Scientist: How does an antibody grip a surface where acidic side chains sit among exposed aromatic rings? It has to cover the rings without leaving buried charges unpaired. That is the problem posed by Regulator of ribonuclease activity B.

The target is: MSTEEQAEWFEFNQETVEALIEDGSDSTKPHTIEYHFAGDDFDVLEKAAVDAFKAGFEVGDAEELMLDDGGTIFCFDAVVERLLDVDLINADTVKLLAIAQKQNVQFDGWGTYFIES

The starting Fv is: VH: QVQLVQSGAEVKKPGSSVKVSCKASGGSSKFATLNWVRQAPGQGLEWMGGIKLLLGLSNYAQKFQGRVTITADKSTSTAYMELSSLRSEDTAVYYCARRRPTRHYGAIAFDVWGQGTTVTVSS VL: QSVLTQPPSASGTPGQRVTISCSGSSSNIEEASINWYQQLPGTAPKLLIYDDNIRLSGVPDRFSGSKSGTSASLAISGLQSEDEADYYCAAWAYSDTTYVFGGGIKLTVL

Co-folded model of the target and the binder:
């Protein structure tokens, strides 16, 4: 994994956490963080899901999506409960980028549900 | 802060194609999901499709399937929307908009919008 | 096909509270995240409310969103002349895999 890619994701994480807090999500409560992975080979993506599970994440089944040119992409989420804290999400991101590099799949960011106070 | 700047106005003849660009800049724009929404004169908003810049993964409204192609240039954080077989009813302002990165795949809101690109289709 | 229905127009006077509605099926309203956009004449739309009732940072607190059953509402209290605009509800229609805007409602401030 490149240090440039990692730094870009840290910037994304900072911006996303700040936006949620500014809109009033309660950063003192656990959020369900869904980290997204994508790849063009189902068996390779499944290996990444196993690595994420061993790293302590809950993982969903891989889903198949059809591209407009007739190609195929597969996706799964690695899920964890975390306080909405950029340091915790960055630490997860470091682990997940390493898994993505190892298995030659794409880490594709994360999303969460807004938590009211 | 992410900003979206679109290409300039276009005048096209029926049967031709138009390609509109949308450049995302600032913040973490490389990872944006960009969407295309059009508005015919005096009409409401109509979603056409979108693309995740990082993956190049696009989706389309069923109405436009087969006529619209949305692509990305990851190196410039730019999305392109090409609409083919133009008709007079395709005359509209075409907006690009960023999906707010705050929720899972099914939760979609557009929090940053481009300035719009006017496309006029006339003979 | 997924549809979000809004009345074509509404009006109010400065200082009043107005409510703008959006209706649809259970899957398009009750089970969806409803967003609200304001469009001033000649400008791009602006997100006001997302996920039913979350106000985007920077939007005045006189705007509020709510949802009950198959109806969603945008309330504007303390109505001001600059609130004269078109207002759209919108949601991702999961069953149709499409993003749907309501038809829009023109709010006139008298």
């Amino acid at each position: 994994m490149s240090t440039e890619e990692q730094a870009e994701w840290f910037e994304f994480n900072q911006e996303t956490v700040e936006a949620l807090i500014e809109d009033g999500s309660d950063s003192t409560k656990p959020h369900t963080i869904e980290y997204h992975f994508a790849g063009d080979d189902f068996d390779v993506l499944e290996k990444a899901a196993v690595d994420a599970f061993k790293a302590g994440f809950e993982v969903g089944d891989a889903e198949e999506l059809m591209l407009d040119d007739g190609g195929t992409i597969f996706c799964f989420d690695a899920v964890v409960e975390r306080l909405l804290d950029v340091d915790l999400i960055n630490a997860d991101t470091v682990k997940l980028l390493a898994i993505a590099q190892k298995q030659n799949v794409q880490f594709d960011g994360w999303g969460t549900y807004f938590i009211e106070s | 802060q992410v900003q979206l700047v679109q290409s300039g106005a276009e005048v096209k003849k029926p049967g031709s194609s138009v390609k509109v660009s949308c450049k995302a800049s600032g913040g973490s724009s490389k990872f944006a999901t960009l969407n295309w929404v059009r508005q015919a004169p005096g009409q409401g908003l109509e979603w056409m499709g979108g693309i995740k810049l990082l993956l190049g993964l696009s989706n389309y409204a069923q109405k436009f399937q087969g006529r619209v192609t949305i692509t990305a240039d990851k190196s410039t954080s730019t999305a392109y929307m090409e609409l083919s077989s133009l008709r007079s009813e395709d005359t509209a302002v075409y907006y690009c908009a960023r999906r707010r990165p705050t929720r899972h795949y099914g939760a979609i809101a557009f929090d940053v919008w481009g300035q719009g690109t006017t496309v006029t289709v006339s003979s | 096909q997924s549809v979000l229905t809004q009345p074509p127009s509404a009006s109010g006077t400065p200082g009043q509270r107005v409510t703008i509605s959006c209706s649809g099926s259970s899957s398009n309203i009750e089970e969806a995240s409803i967003n609200w956009y304001q469009q001033l004449p000649g400008t791009a739309p602006k997100l006001l409310i997302y996920d039913d009732n979350i106000r985007l940072s920077g939007v005045p607190d006189r705007f509020s969103g709510s949802k009950s059953g198959t109806s969603a509402s945008l309330a504007i209290s303390g109505l001001q002349s600059e609130d004269e605009a078109d207002y759209y509800c919108a949601a991702w229609a999961y069953s149709d895999t499409t993003y749907v805007f309501g038809g829009g409602i023109k709010l006139t401030v008298l």

Colleague: Every structure and outcome here reflects a computed picture of the interface rather than an experiment. Numbering is sequential along each chain, with HC and LC marking the antibody's heavy and light chains. Initially, HC K30, K52 and R100 form salt bridges with target E8, D108 and D23 respectively, while HC F31 and P101 lie against target F12.

Scientist: What happens with HC F31L/R100K plus LC I54Y?

Colleague: Predicted affinity falls sharply, so the starting design remains the parent. In it, HC F31 covers target E8, W9 and F12, HC R100 pairs with target D23, and LC I54 meets target F114. The mutant cannot be placed reliably, leaving the cause unclear.

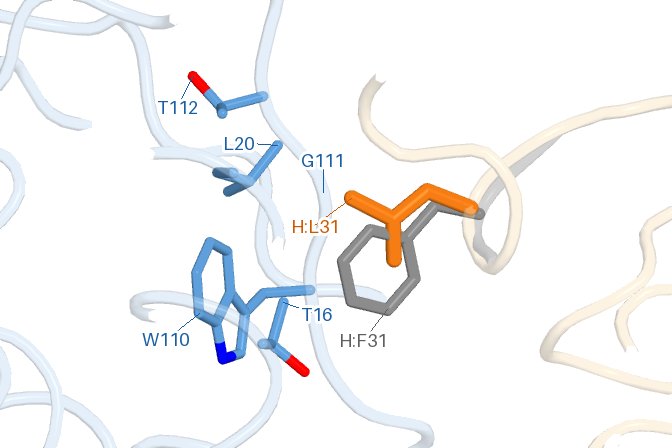
HC F31L near target T16, L20, W110, G111 and T112, with the parent overlaid on the new pose (old side chain gray, new orange, target blue). In every panel, a dashed line is a polar contact in that particular model; the text follows the consensus of the predictions, so the two can differ.

Scientist: And HC F31L/R103L?

Colleague: That is a large predicted gain, and it becomes the parent. HC L31 keeps the phenylalanine's partners. In CDR-H3, R103 grazes target G111 through F114, whereas leucine grazes only G111 and T112. Neighboring HC T102 trades target L20 for F12 and W110, so the loop may settle better, but neither mutation is isolated.

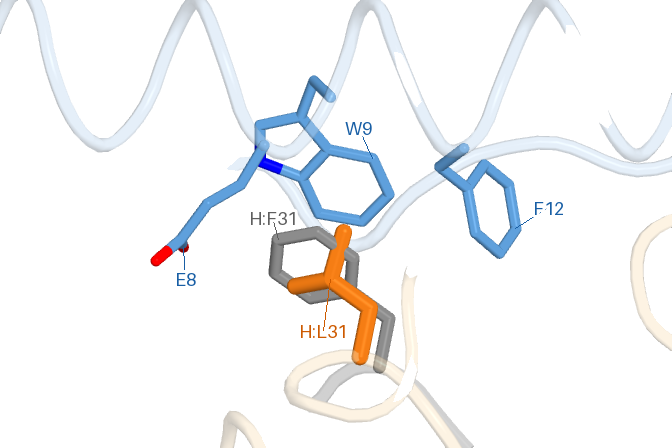
HC F31L beside target E8, W9 and F12.

Scientist: What about HC S58T/Y105S?

Colleague: Predicted binding is essentially unchanged, and the parent stays. Either residue at HC 58 only brushes target D68, and neither at HC 105 has a steady partner here, so these side chains may contribute little.

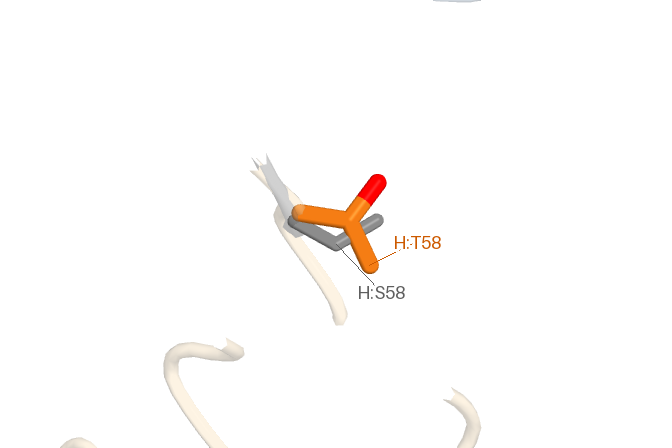
HC S58T, with no target residue near enough to draw.

Scientist: How does HC T102S/H104E/Y105P fare?

Colleague: It is predicted to impair binding severely. The parent's HC T102 and H104 make backbone hydrogen bonds with target T112, and H104 rests on target Y113. The mutant has no dependable pose. Glutamate near an acidic surface, or proline constraining the loop, could be responsible.

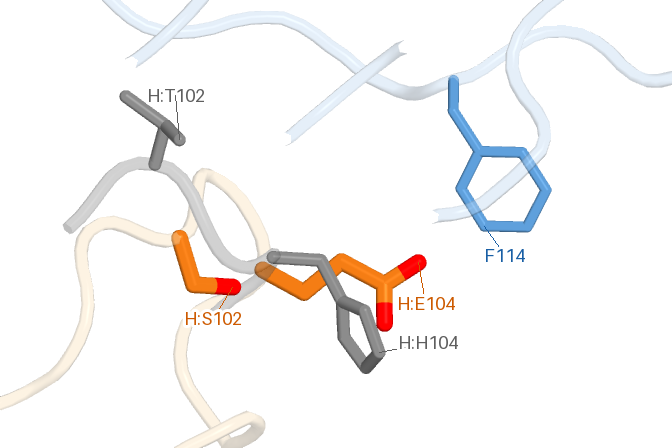
HC T102S/H104E near target F114, with the parent overlaid on the new pose.

Scientist: And HC N59M/L103S?

Colleague: A large predicted loss. HC 59 still skims target D68, while HC S103 turns a glancing contact into hydrogen bonds with the backbone of target W110 and T112. Elsewhere, backbone hydrogen bonds from HC S28 to target E15 and HC Y60 to target D68 disappear, perhaps outweighing the additions.

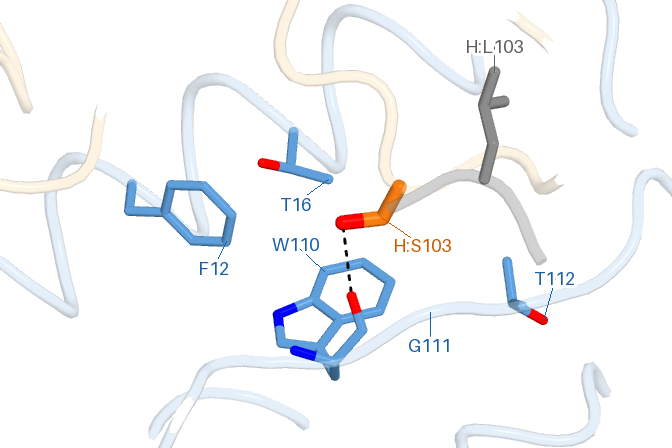
HC L103S with target F12, T16, W110, G111 and T112.

Scientist: What of HC L31M/T102W plus LC L56Y?

Colleague: The predicted effect is neutral, so none is retained. HC M31 keeps leucine's contacts, and LC 56 stays marginal to target D23. HC W102 exchanges target F12 and W110 for L20, T112 and F114 while keeping its backbone bond, possibly an even trade.

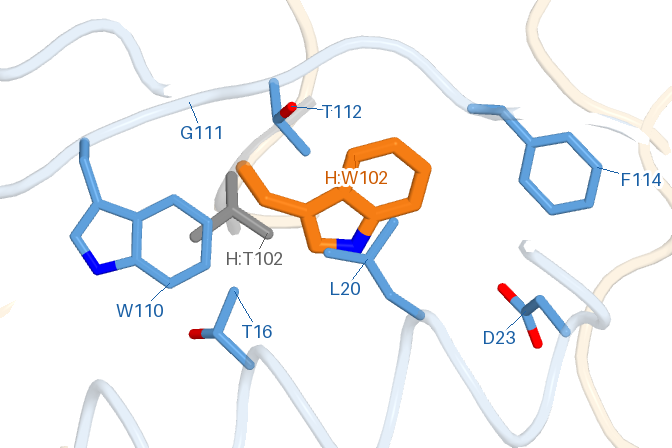
HC T102W among target T16, L20, D23, W110, G111, T112 and F114.

Scientist: And HC N59R/T102L?

Colleague: This is computed to be unfavorable. HC R59, like asparagine, hardly reaches target D68, so its charge finds no salt bridge. HC L102 swaps target F12 for L20, and HC L31 loses target E8. The cost cannot be assigned to either mutation.

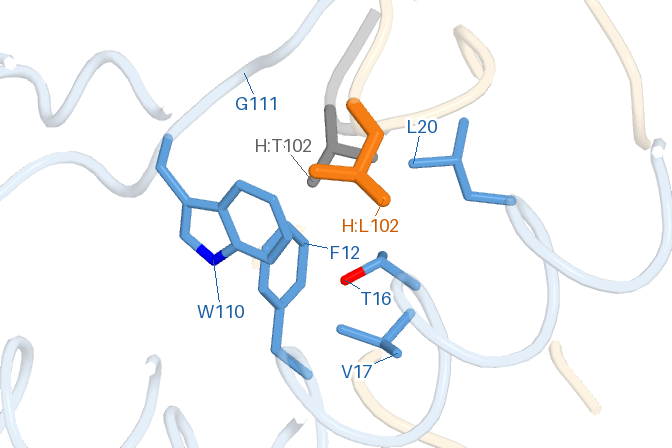
HC T102L with target F12, T16, V17, L20, W110 and G111.

Scientist: What does HC H104F/Y105S plus LC E31D do?

Colleague: Predicted affinity holds level, and the parent stands. HC F104 reproduces histidine's backbone bond to target T112 and contact with Y113, suggesting that the imidazole is dispensable. The other mutated positions lack stable contacts before and after.

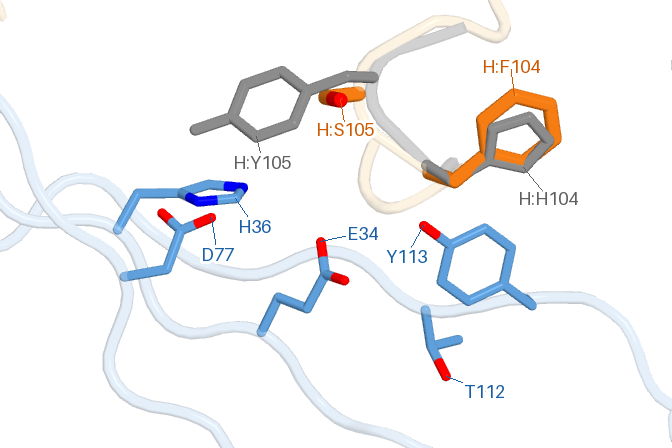
HC H104F/Y105S near target E34, H36, D77, T112 and Y113.

Scientist: And HC R100K alone?

Colleague: A slight predicted gain, which is carried forward. Lysine keeps arginine's salt bridge with target D23, so the contacts don't explain the edge. It does suggest that the earlier triple containing this mutation suffers from LC I54Y or from the combination.

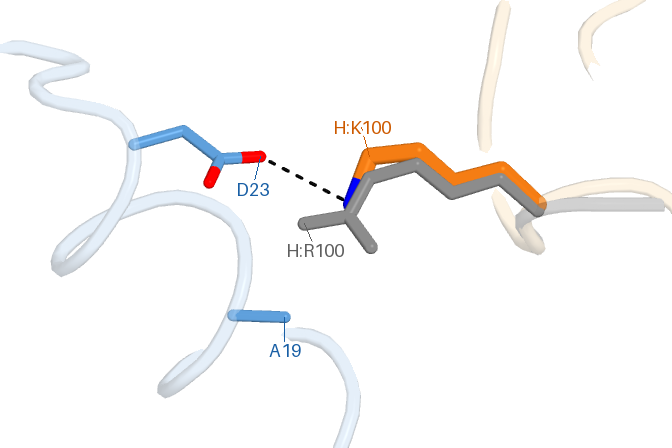
HC R100K beside target A19 and D23.

Scientist: How about HC L31W/P101W/Y105T?

Colleague: The predicted effect is strongly negative. In this parent, HC L31 and P101 share target F12, and HC Y105 hydrogen-bonds to target H36 and D77. No trustworthy pose emerges for the mutant, though two tryptophans could plausibly crowd the target helix.

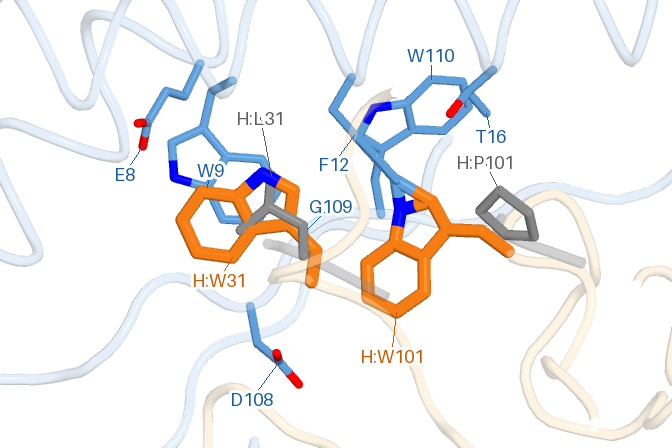
HC L31W/P101W with target E8, W9, F12, T16, D108, G109 and W110.

Scientist: And HC T102G/H104P plus LC N53S?

Colleague: It is predicted to improve binding and becomes the parent. HC G102 gives up packing against target F12, T16 and W110 but keeps the backbone bond to T112. HC P104, lacking an amide hydrogen, loses its own bond to target T112 yet stays on Y113. LC S53 drops asparagine's hydrogen bond to target E116. Those losses don't explain a gain; perhaps glycine and proline favor the bound loop shape.

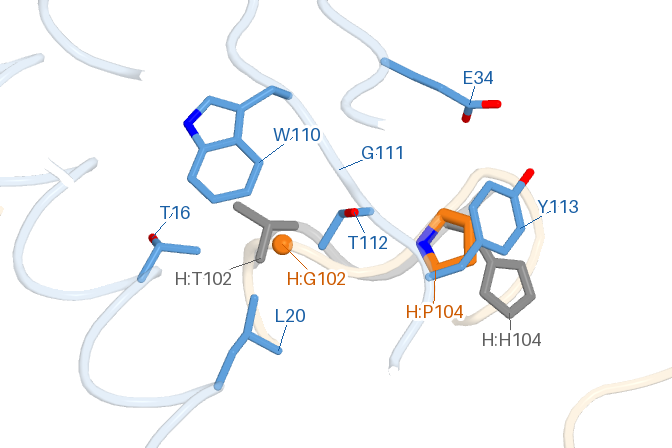
HC T102G/H104P among target T16, L20, E34, W110, G111, T112 and Y113.

Scientist: What about HC L54R plus LC I54F?

Colleague: Predicted affinity falls. HC L54 lies against target W9 and Q106; arginine keeps W9, hydrogen-bonds to target Q106 and the F107 backbone, and pairs with D108. LC F54 retains isoleucine's contacts with target F114 and E116. Stripping water from arginine may cost more than its bonds repay, although the phenylalanine could also contribute.

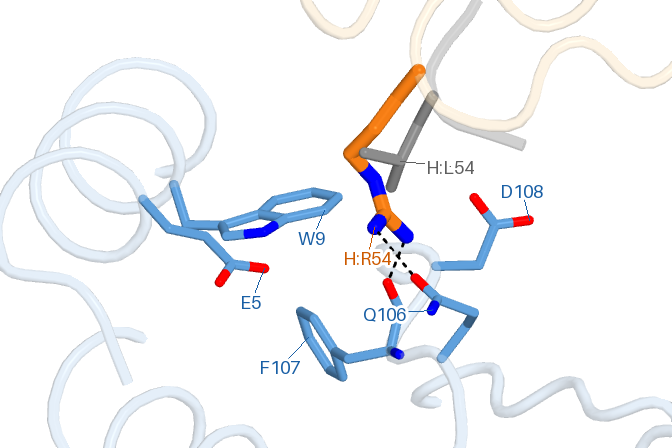
HC L54R with target E5, W9, Q106, F107 and D108.

Scientist: And HC G27Y/S28N/G102Y?

Colleague: That is computed to be highly unfavorable. In the parent, HC G27 skirts target E11 and E15, HC S28 hydrogen-bonds to target E15, and HC G102 bonds to target T112. The mutant's placement is uncertain. Since an earlier mutant tolerates tryptophan at HC 102, bulk there is not a sufficient explanation.

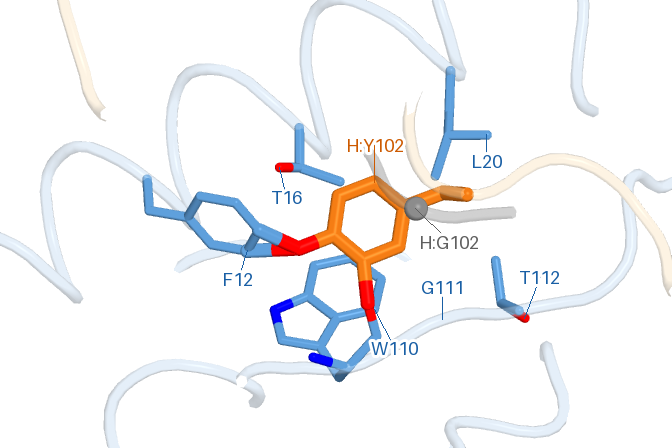
HC G102Y near target F12, T16, L20, W110, G111 and T112.

Scientist: What follows from HC L57V plus LC T98E?

Colleague: No appreciable predicted change, so neither is kept. The shorter HC V57 loosens leucine's contact with target L67, apparently at little cost. LC 98 has no consistent partner either way.

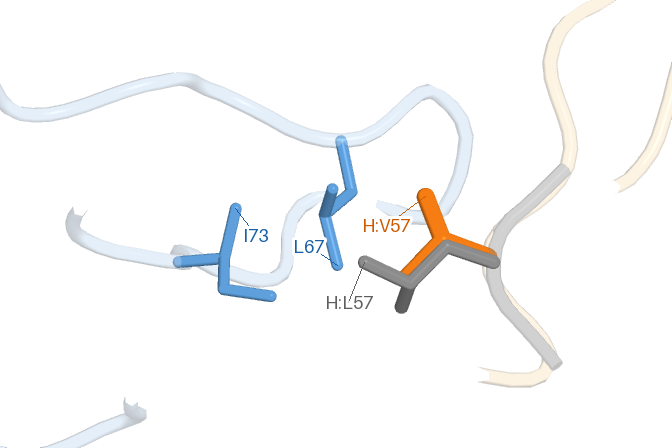
HC L57V beside target L67 and I73.

Scientist: And HC S28T/N59K plus LC I54N?

Colleague: A predicted loss. HC T28 gains contact with target E11 but loses serine's side-chain hydrogen bond to E15. LC N54 keeps target F114 and loses E116, while HC 59 remains peripheral to target D68. Either lost contact might matter.

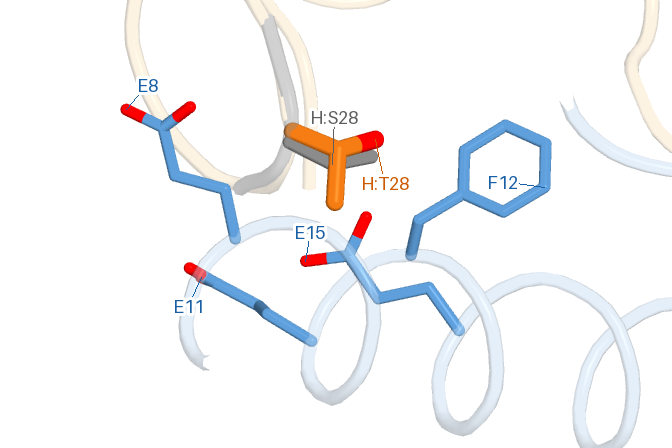
HC S28T with target E8, E11, F12 and E15.

Scientist: How does HC K52H/L55Y plus LC R55K compare?

Colleague: The predicted effect is negative. Histidine, usually neutral, reduces HC K52's salt bridge with target D108 to a hydrogen bond. HC Y55 keeps target Q106 and D108 and adds a bond to the F107 backbone, but HC L54 leaves target W9. LC 55 scarcely meets target D23 either way. Losing the charge pair is a plausible cause.

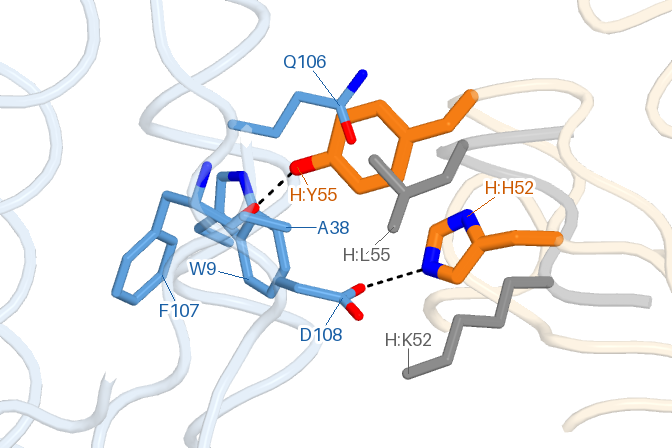
HC K52H/L55Y near target W9, A38, Q106, F107 and D108.

Scientist: Which design comes out best overall?

Colleague: The one carrying HC F31L/R100K/T102G/R103L/H104P and LC N53S, a large predicted gain over the start, with a confidently modelled interface.

Its sequence is: VH: QVQLVQSGAEVKKPGSSVKVSCKASGGSSKLATLNWVRQAPGQGLEWMGGIKLLLGLSNYAQKFQGRVTITADKSTSTAYMELSSLRSEDTAVYYCARRKPGLPYGAIAFDVWGQGTTVTVSS VL: QSVLTQPPSASGTPGQRVTISCSGSSSNIEEASINWYQQLPGTAPKLLIYDDSIRLSGVPDRFSGSKSGTSASLAISGLQSEDEADYYCAAWAYSDTTYVFGGGIKLTVL

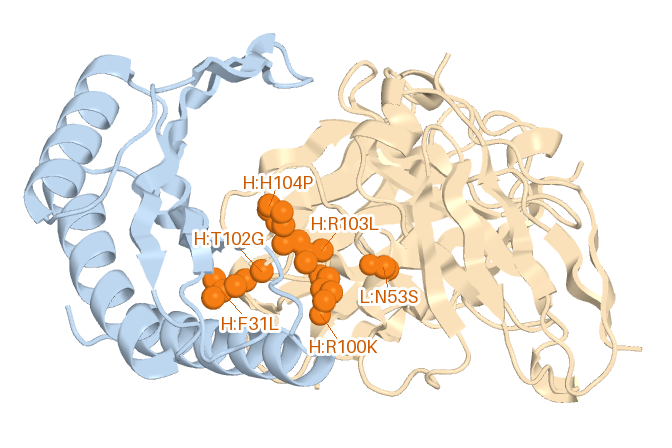
The whole final complex, with the target pale blue, the binder pale orange and side chains that differ from the start as orange spheres.

Scientist: So what does this target want from a binder?

Colleague: The predictions favor positive charges placed to pair with its acids: lysines at HC 30, 52 and 100 for target E8, D108 and D23. Hydroxyls at HC S28 and LC Y50 serve target E15 and D23. Moderately sized nonpolar residues cover the rings, with HC L31, L54 and P101 over target W9 and F12, and LC I54 on target F114. In CDR-H3, they favor HC G102, L103 and P104, holding the backbone of target T112 and the ring of Y113, though each arrives alongside other mutations.

They disfavor combinations that put tryptophans around target F12, introduce glutamate at HC 104, weaken the bonds to target E15 or D108, or add positive charge at HC 54 or 59. Extra hydrogen bonds alone are a poor guide to predicted affinity here.